The target is a putative tRNA (cytidine(34)-2'-O)-methyltransferase.

Target sequence: MALHVVLFQPEIPANTGNIARTCAATNTALHLIRPLGFSTDDKMLRRAGLDYWEFVNIHYYDSLDHFFQQNQNGDFYYITKFGKRYYTSYDFSDPSKEIFFIFGRETTGLPKELLAENEDRCLRIPMTENVRALNLSNTAAILVYEALRQQSFHGLS

Starting minibinder sequence: QRRRDRARLIELMRRHPRALLQLMDNGFDSGSPEEQAVFREVIRLAAKYGFWDLYDAAVIEARR

Folding the sequences together gives this model.
């Protein structure tokens, strides 16, 4: 059983640092698909998440294909404003499953062909019409904690 | 070139403090097309040279 956050080519180090903090707090694995917009020794990343970076199970990949080859048995969900289903629409409560929440670049999101091939697994966070987006780290926290809520926060206090 | 790009990054962030906060707080898609052009150039310059300390300082200044 494990939750996984996947960041496709993350660009802004503060967002990744904040997400790493969430992952450390929840025993969630963090997967980073290169290229990154920053060094993992970046001073800003260290400020935002230094205390927690060493406690996160972090994996690096050179491409989406590399990621999928290494994780063939995962349940993949693509978090995007283009999703037709709410992020609450799937059952994340089975602890035997490896659940991966995949997030795109801050600027351009996930590749459109990937999303087109996986429309039924594209999930969105509903918002008022006055807001077009949320910060990447907020969206990651929302998805992780929805899955944890469904799991009744097993192993957390 | 690095020196000129550094000065350009600083000036872009100084001229667009609300856009910078919008990017940081609400993400790239929250901006108008004109703001997104600024966001893209800020990210490009910061990533190219690793000027993330300048970015962070500008965000702090914009919040004051």

Nothing here is measured in a lab: the structures and the effect of each replacement are all computational predictions.

G31L outperforms the starting design in silico and becomes the incumbent. In the binder's loop, Gly31 has no lasting contact, whereas Leu31 hydrogen-bonds through its backbone to target Arg132, as does the neighbouring Ser30 now. Since both bonds use the binder's main chain, leucine may help by restricting a flexible loop to a suitable shape.

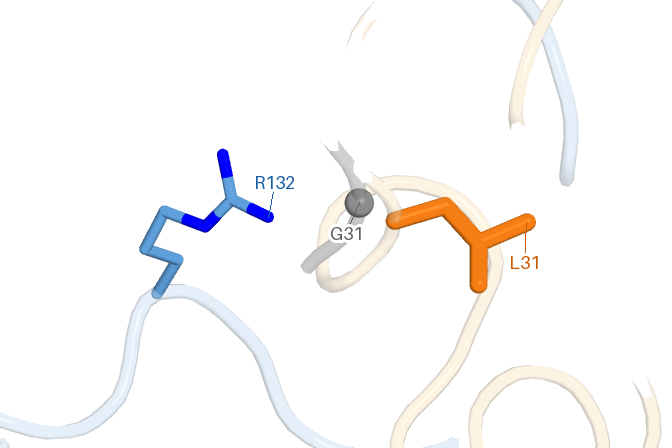
G31L beside target Arg132, with the old residue in gray, the new one in orange and the target in blue. Only one of the repeated predictions is pictured each time, with dashes for its possible hydrogen bonds; some don't hold up in repeat predictions, and the text doesn't count them.

Q22E is predicted to be neutral and is not kept. Neither glutamine nor glutamate at this position in binder helix 2 engages the target consistently, so the added charge has no evident partner.

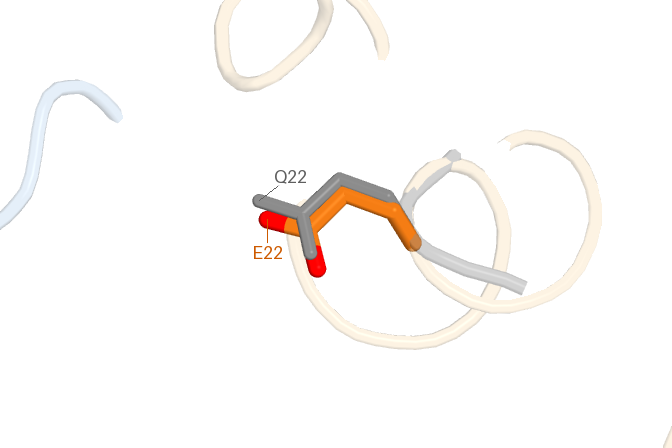
Q22E, with no target residue near enough to draw.

L31Q + I43L comes out far behind in the prediction and is dropped. Binder Gln31 and Ser30 lose the backbone bonds to target Arg132. In helix 3, Ile43 lies against target Glu11 and Ile12, but Leu43 reaches only Ile12. The binder also shifts, separating its Phe28 from target Glu106 and breaking the hydrogen bond from its Trp52 to the backbone of target Gly37. Either replacement could be responsible.

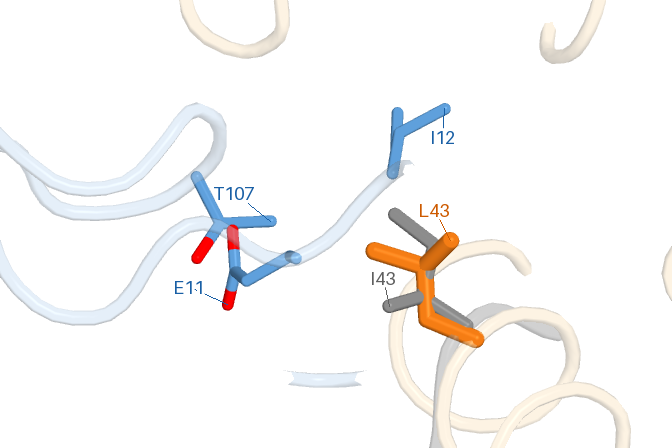
I43L with target Glu11, Ile12 and Thr107.

S30D + A47T runs level with the incumbent, which stays. The binder's loop residue Asp30 rests against target Val131 and Arg132 and bonds to the backbone of Arg132 and Ala133, where serine bonds only to Arg132. In helix 3, Thr47 keeps alanine's contact with target Gly37 and adds a hydrogen bond. Binder Asn26 gains a main-chain bond to target Asn135, while binder Phe28 leaves target Glu106. The extra polar bonds may only repay the cost of displacing water.

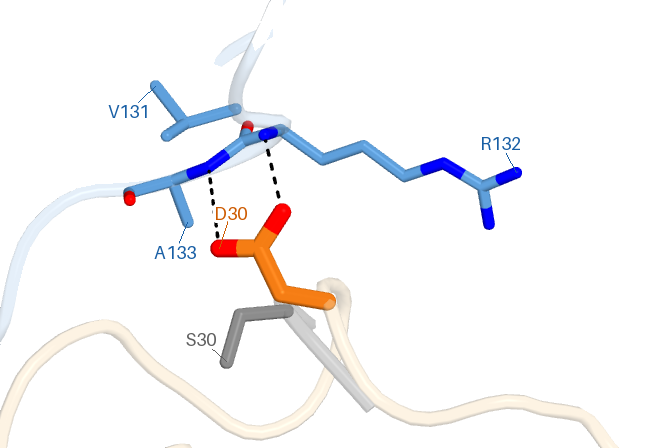
S30D with target Val131, Arg132 and Ala133.

I43V + W52R is predicted to be strongly deleterious and is discarded. In the incumbent, Trp52 of helix 4 sits against target Ile12, Pro13 and Met44 and bonds to the Gly37 backbone, while binder Ile43 covers target Glu11 and Ile12. The new design cannot be placed reliably, so its contacts are unknown. A flexible, charged arginine plausibly suits this largely nonpolar patch less than an indole ring, though its effect is not isolated.

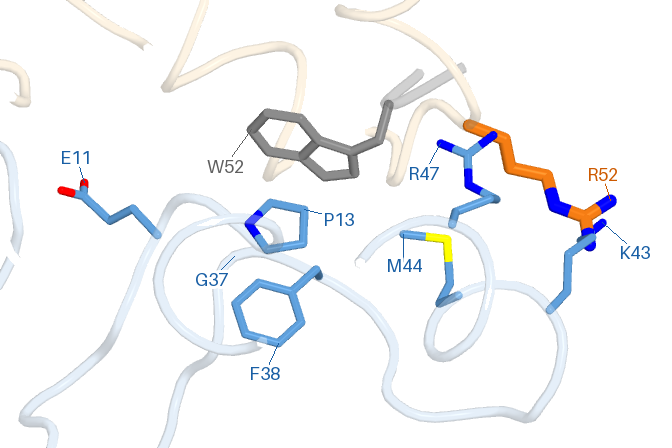
W52R laid onto the incumbent's pose, among target Glu11, Pro13, Gly37, Phe38, Lys43, Met44 and Arg47.

N26D + F51Y makes no appreciable difference in silico and is not carried forward. Binder position 26, in helix 2, only grazes target Ala133, Leu134 and Asn135 with either side chain. Position 51, in helix 4, has no stable partner with or without the hydroxyl.

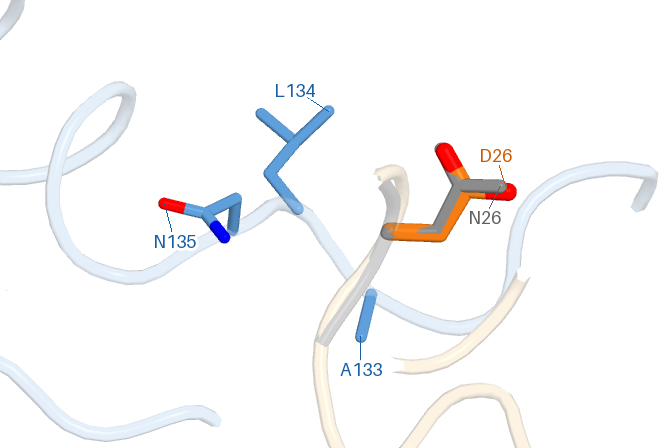
N26D near target Ala133, Leu134 and Asn135.

With M24I the prediction is essentially unchanged, so methionine stays. Both residues hydrogen-bond from binder helix 2 to target Asn135 through the backbone, an interaction that survives this exchange of nonpolar side chains.

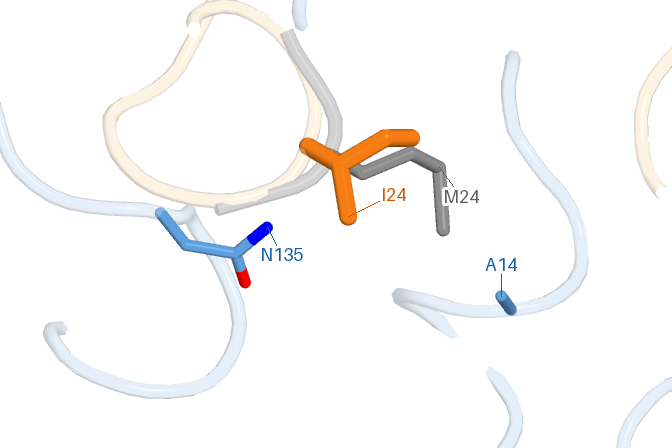
M24I with target Ala14 and Asn135.

I43V + A47Y underperforms by a wide margin in silico and is set aside. In binder helix 3, Val43 retains target Glu11 and Ile12 and adds Thr107, while Tyr47 extends alanine's contact with target Gly37 to Leu36. These contacts do not explain the loss. One possibility is that a site so close to the target backbone accommodates alanine or threonine but not a large ring.

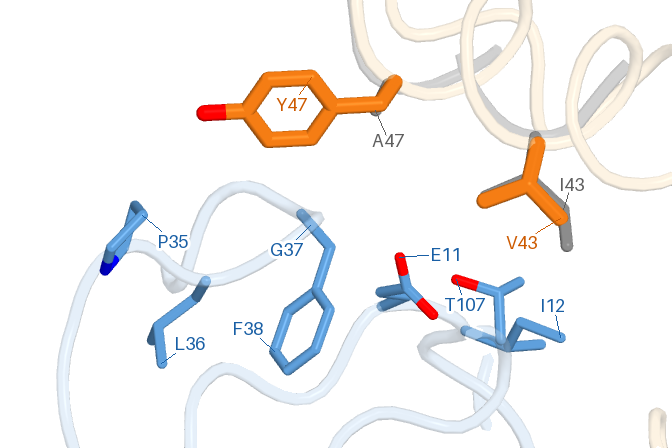
I43V + A47Y with target Glu11, Ile12, Pro35 through Phe38, and Thr107.

S32N ties with the incumbent in the prediction and is not adopted. Serine and asparagine at this binder loop position both merely brush target Arg132, leaving little to gain or lose.

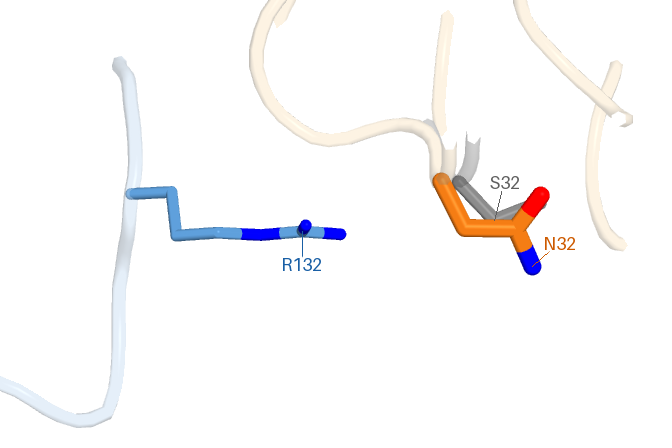
S32N beside target Arg132.

For G27R, the predicted effect is severely deleterious, and glycine remains. Binder Gly27 lies in the loop, in light contact with target Leu134 and Asn135; with arginine, no dependable binding arrangement emerges. There may be no room for a long side chain, or the loop may need backbone angles that glycine adopts most easily.

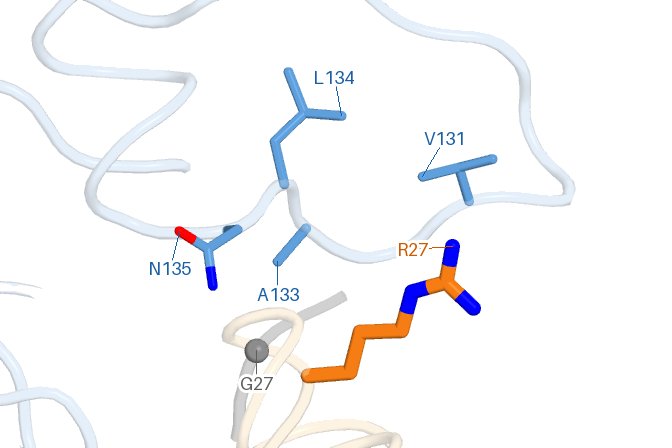
G27R with target Val131, Ala133, Leu134 and Asn135.

M24L + L31V falls far behind in the prediction, leaving the incumbent in place. Binder Leu24 preserves the backbone bond to target Asn135. In the loop, however, Val31 only skims target Arg132, and binder Ser30 loses its bond to that residue too. Valine branches close to the main chain and may distort the loop. The neutral M24I result also points toward position 31, although neither replacement is tested alone.

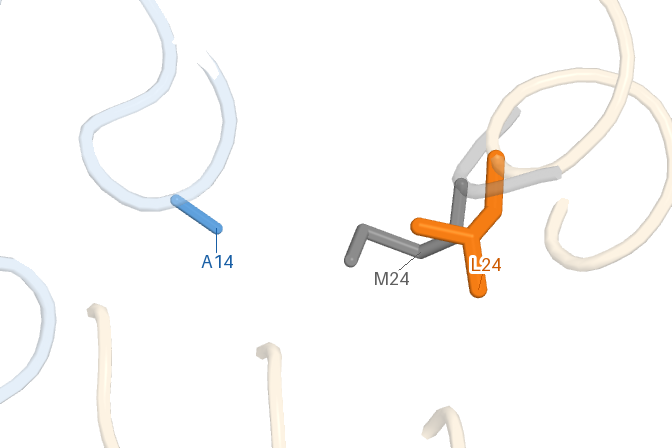
M24L beside target Ala14.

W52Y + D56T underperforms heavily in silico and is rejected. Both sites are in binder helix 4, where Trp52 contacts target Ile12, Pro13, Gly37 and Met44, and Asp56 now scarcely reaches target Arg47. The model finds no trustworthy placement for the new design. Tyrosine probably cannot reproduce both the breadth of the indole and the position of its hydrogen-bond donor. That fits the design containing W52R, though each carries a second replacement.

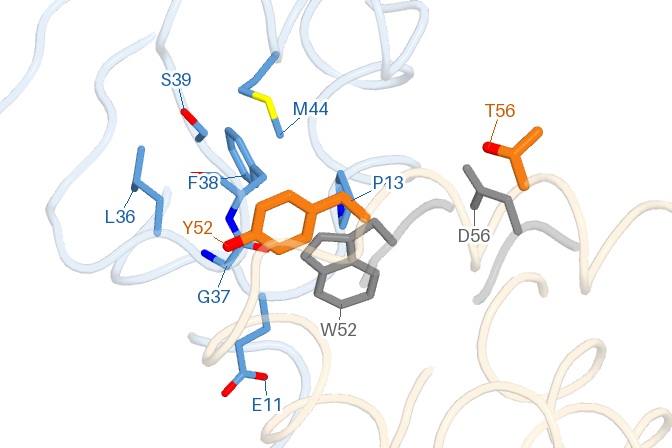
W52Y + D56T with target Glu11, Pro13, Leu36 through Ser39, and Met44.

D56E + V59E is predicted to be beneficial, and both replacements join G31L in the incumbent. In binder helix 4, Glu56 turns aspartate's marginal contact with target Arg47 into a salt bridge, and nearby Tyr55 gains contact with target Met44. Glutamate's extra methylene probably brings the charge within easier reach. Binder position 59 has no persistent contact before or after, but a contribution from it cannot be excluded.

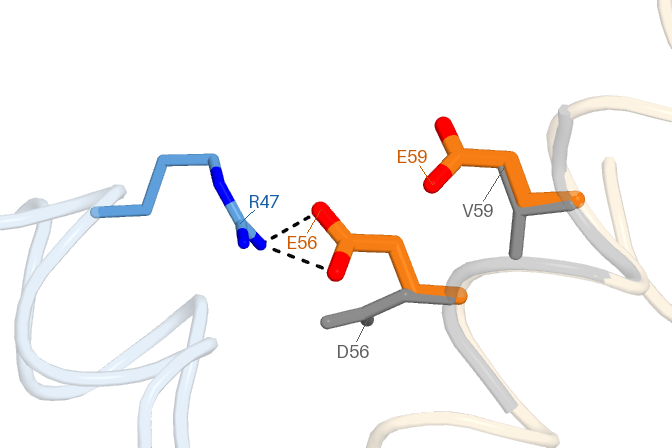
D56E + V59E with target Arg47.

F28H + I43V comes out even in the prediction and is not retained. The binder's loop residue Phe28 lies against target Glu106 and Thr107; His28 keeps only Thr107 but hydrogen-bonds to its backbone. Binder Val43 holds on to target Glu11 and Ile12, and both it and binder Arg40 now touch Thr107. Valine is tolerated here, which suggests that W52R and A47Y drive the earlier losses involving I43V.

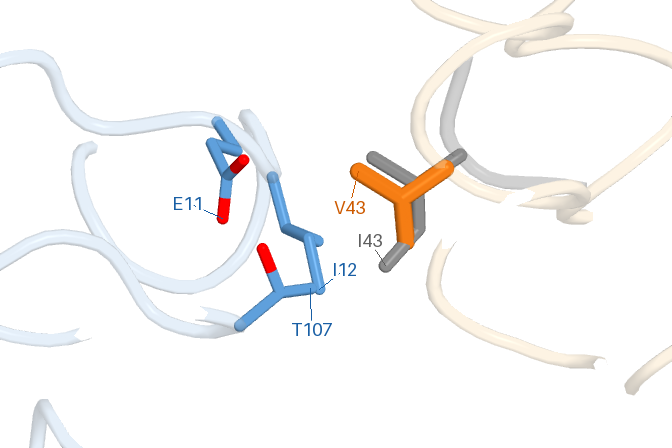
I43V with target Glu11, Ile12 and Thr107.

Y55V comes out ahead in the prediction and is carried into the incumbent. In binder helix 4, Tyr55 touches target Ile12 and Met44, whereas Val55 touches only Met44. Around it, binder Leu23 and Met24 gain contact with target Ile12, and binder Glu56 with target Met44. Removing tyrosine appears to let these neighbours settle more closely onto the nonpolar patch.

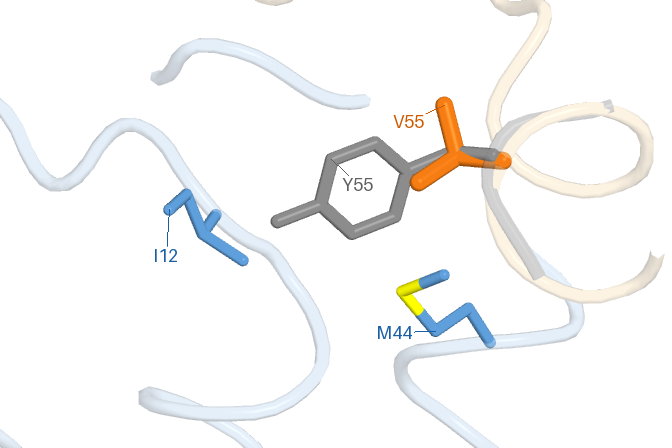
Y55V with target Ile12 and Met44.

D29G has a neutral predicted effect, so aspartate is retained. The binder loop gives up its packing and salt bridge with target Lys81, and Gly29 makes only glancing contact with target Arg132 and Ala133. The bridge may be worth little in water, or glycine's flexibility may offset its loss.

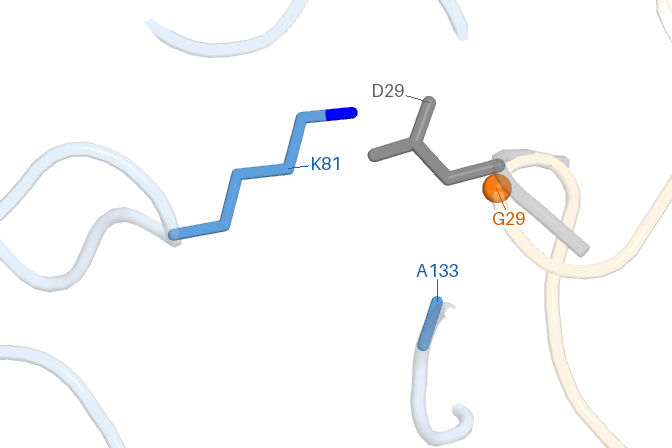
D29G with target Lys81 and Ala133.

V55F performs on a par with the incumbent in silico, and valine stays. Either side chain meets target Met44 from binder helix 4, and with phenylalanine, binder Asn26 gains a main-chain bond to target Leu134. Because a ring is tolerated, size alone does not explain valine's advantage over tyrosine. The polar hydroxyl may be what suits this site poorly.

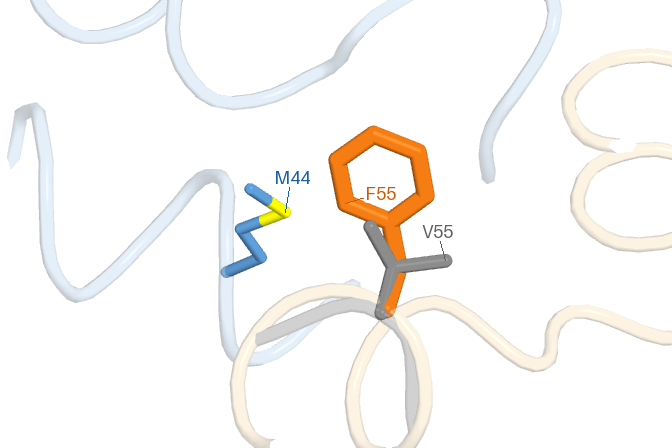
V55F beside target Met44.

The best design overall is G31L + Y55V + D56E + V59E. It far outperforms the starting design in silico, and its interface is modelled with confidence.

Final sequence: QRRRDRARLIELMRRHPRALLQLMDNGFDSLSPEEQAVFREVIRLAAKYGFWDLVEAAEIEARR

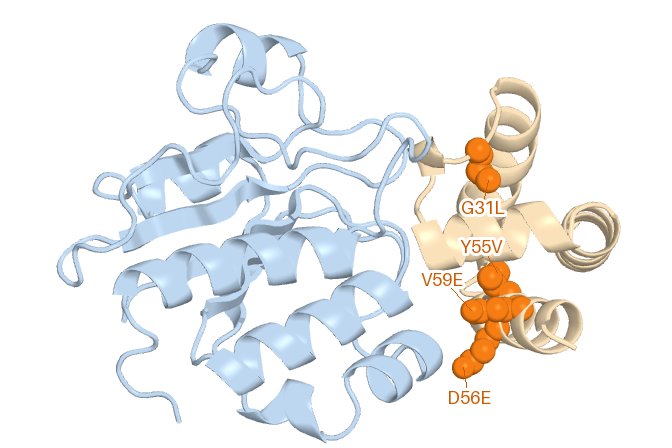
The whole final complex, with the target in pale blue, the binder in pale orange and the side chains that differ from the start as orange spheres.

The predictions favor a binder that covers target Ile12, Pro13 and Met44 with nonpolar side chains. Binder Trp52 appears central, touching all three while hydrogen-bonding to the backbone of target Gly37. It is supported by binder Leu23, Met24 and Ile43, with valine or phenylalanine at 55 and a small residue, alanine or threonine, at 47. At the edge of this patch, they favor glutamate at binder position 56 for pairing with target Arg47, although it is tested only alongside Glu59.

In the binder loop, they favor Gly27 and Leu31, apparently for a shape that presents the backbone to target Arg132. Binder Phe28 and Asp29 also meet the target, but seem more replaceable. The modelled results argue against arginine at 27 and tyrosine at 55 and, less certainly because the replacements are paired, against removing Trp52, placing tyrosine at 47 or leucine at 43, and using glutamine or valine at 31. Extra hydrogen bonds alone do not ensure stronger predicted binding, and conservative replacements at binder positions 22, 26, 32 and 51 leave it about the same.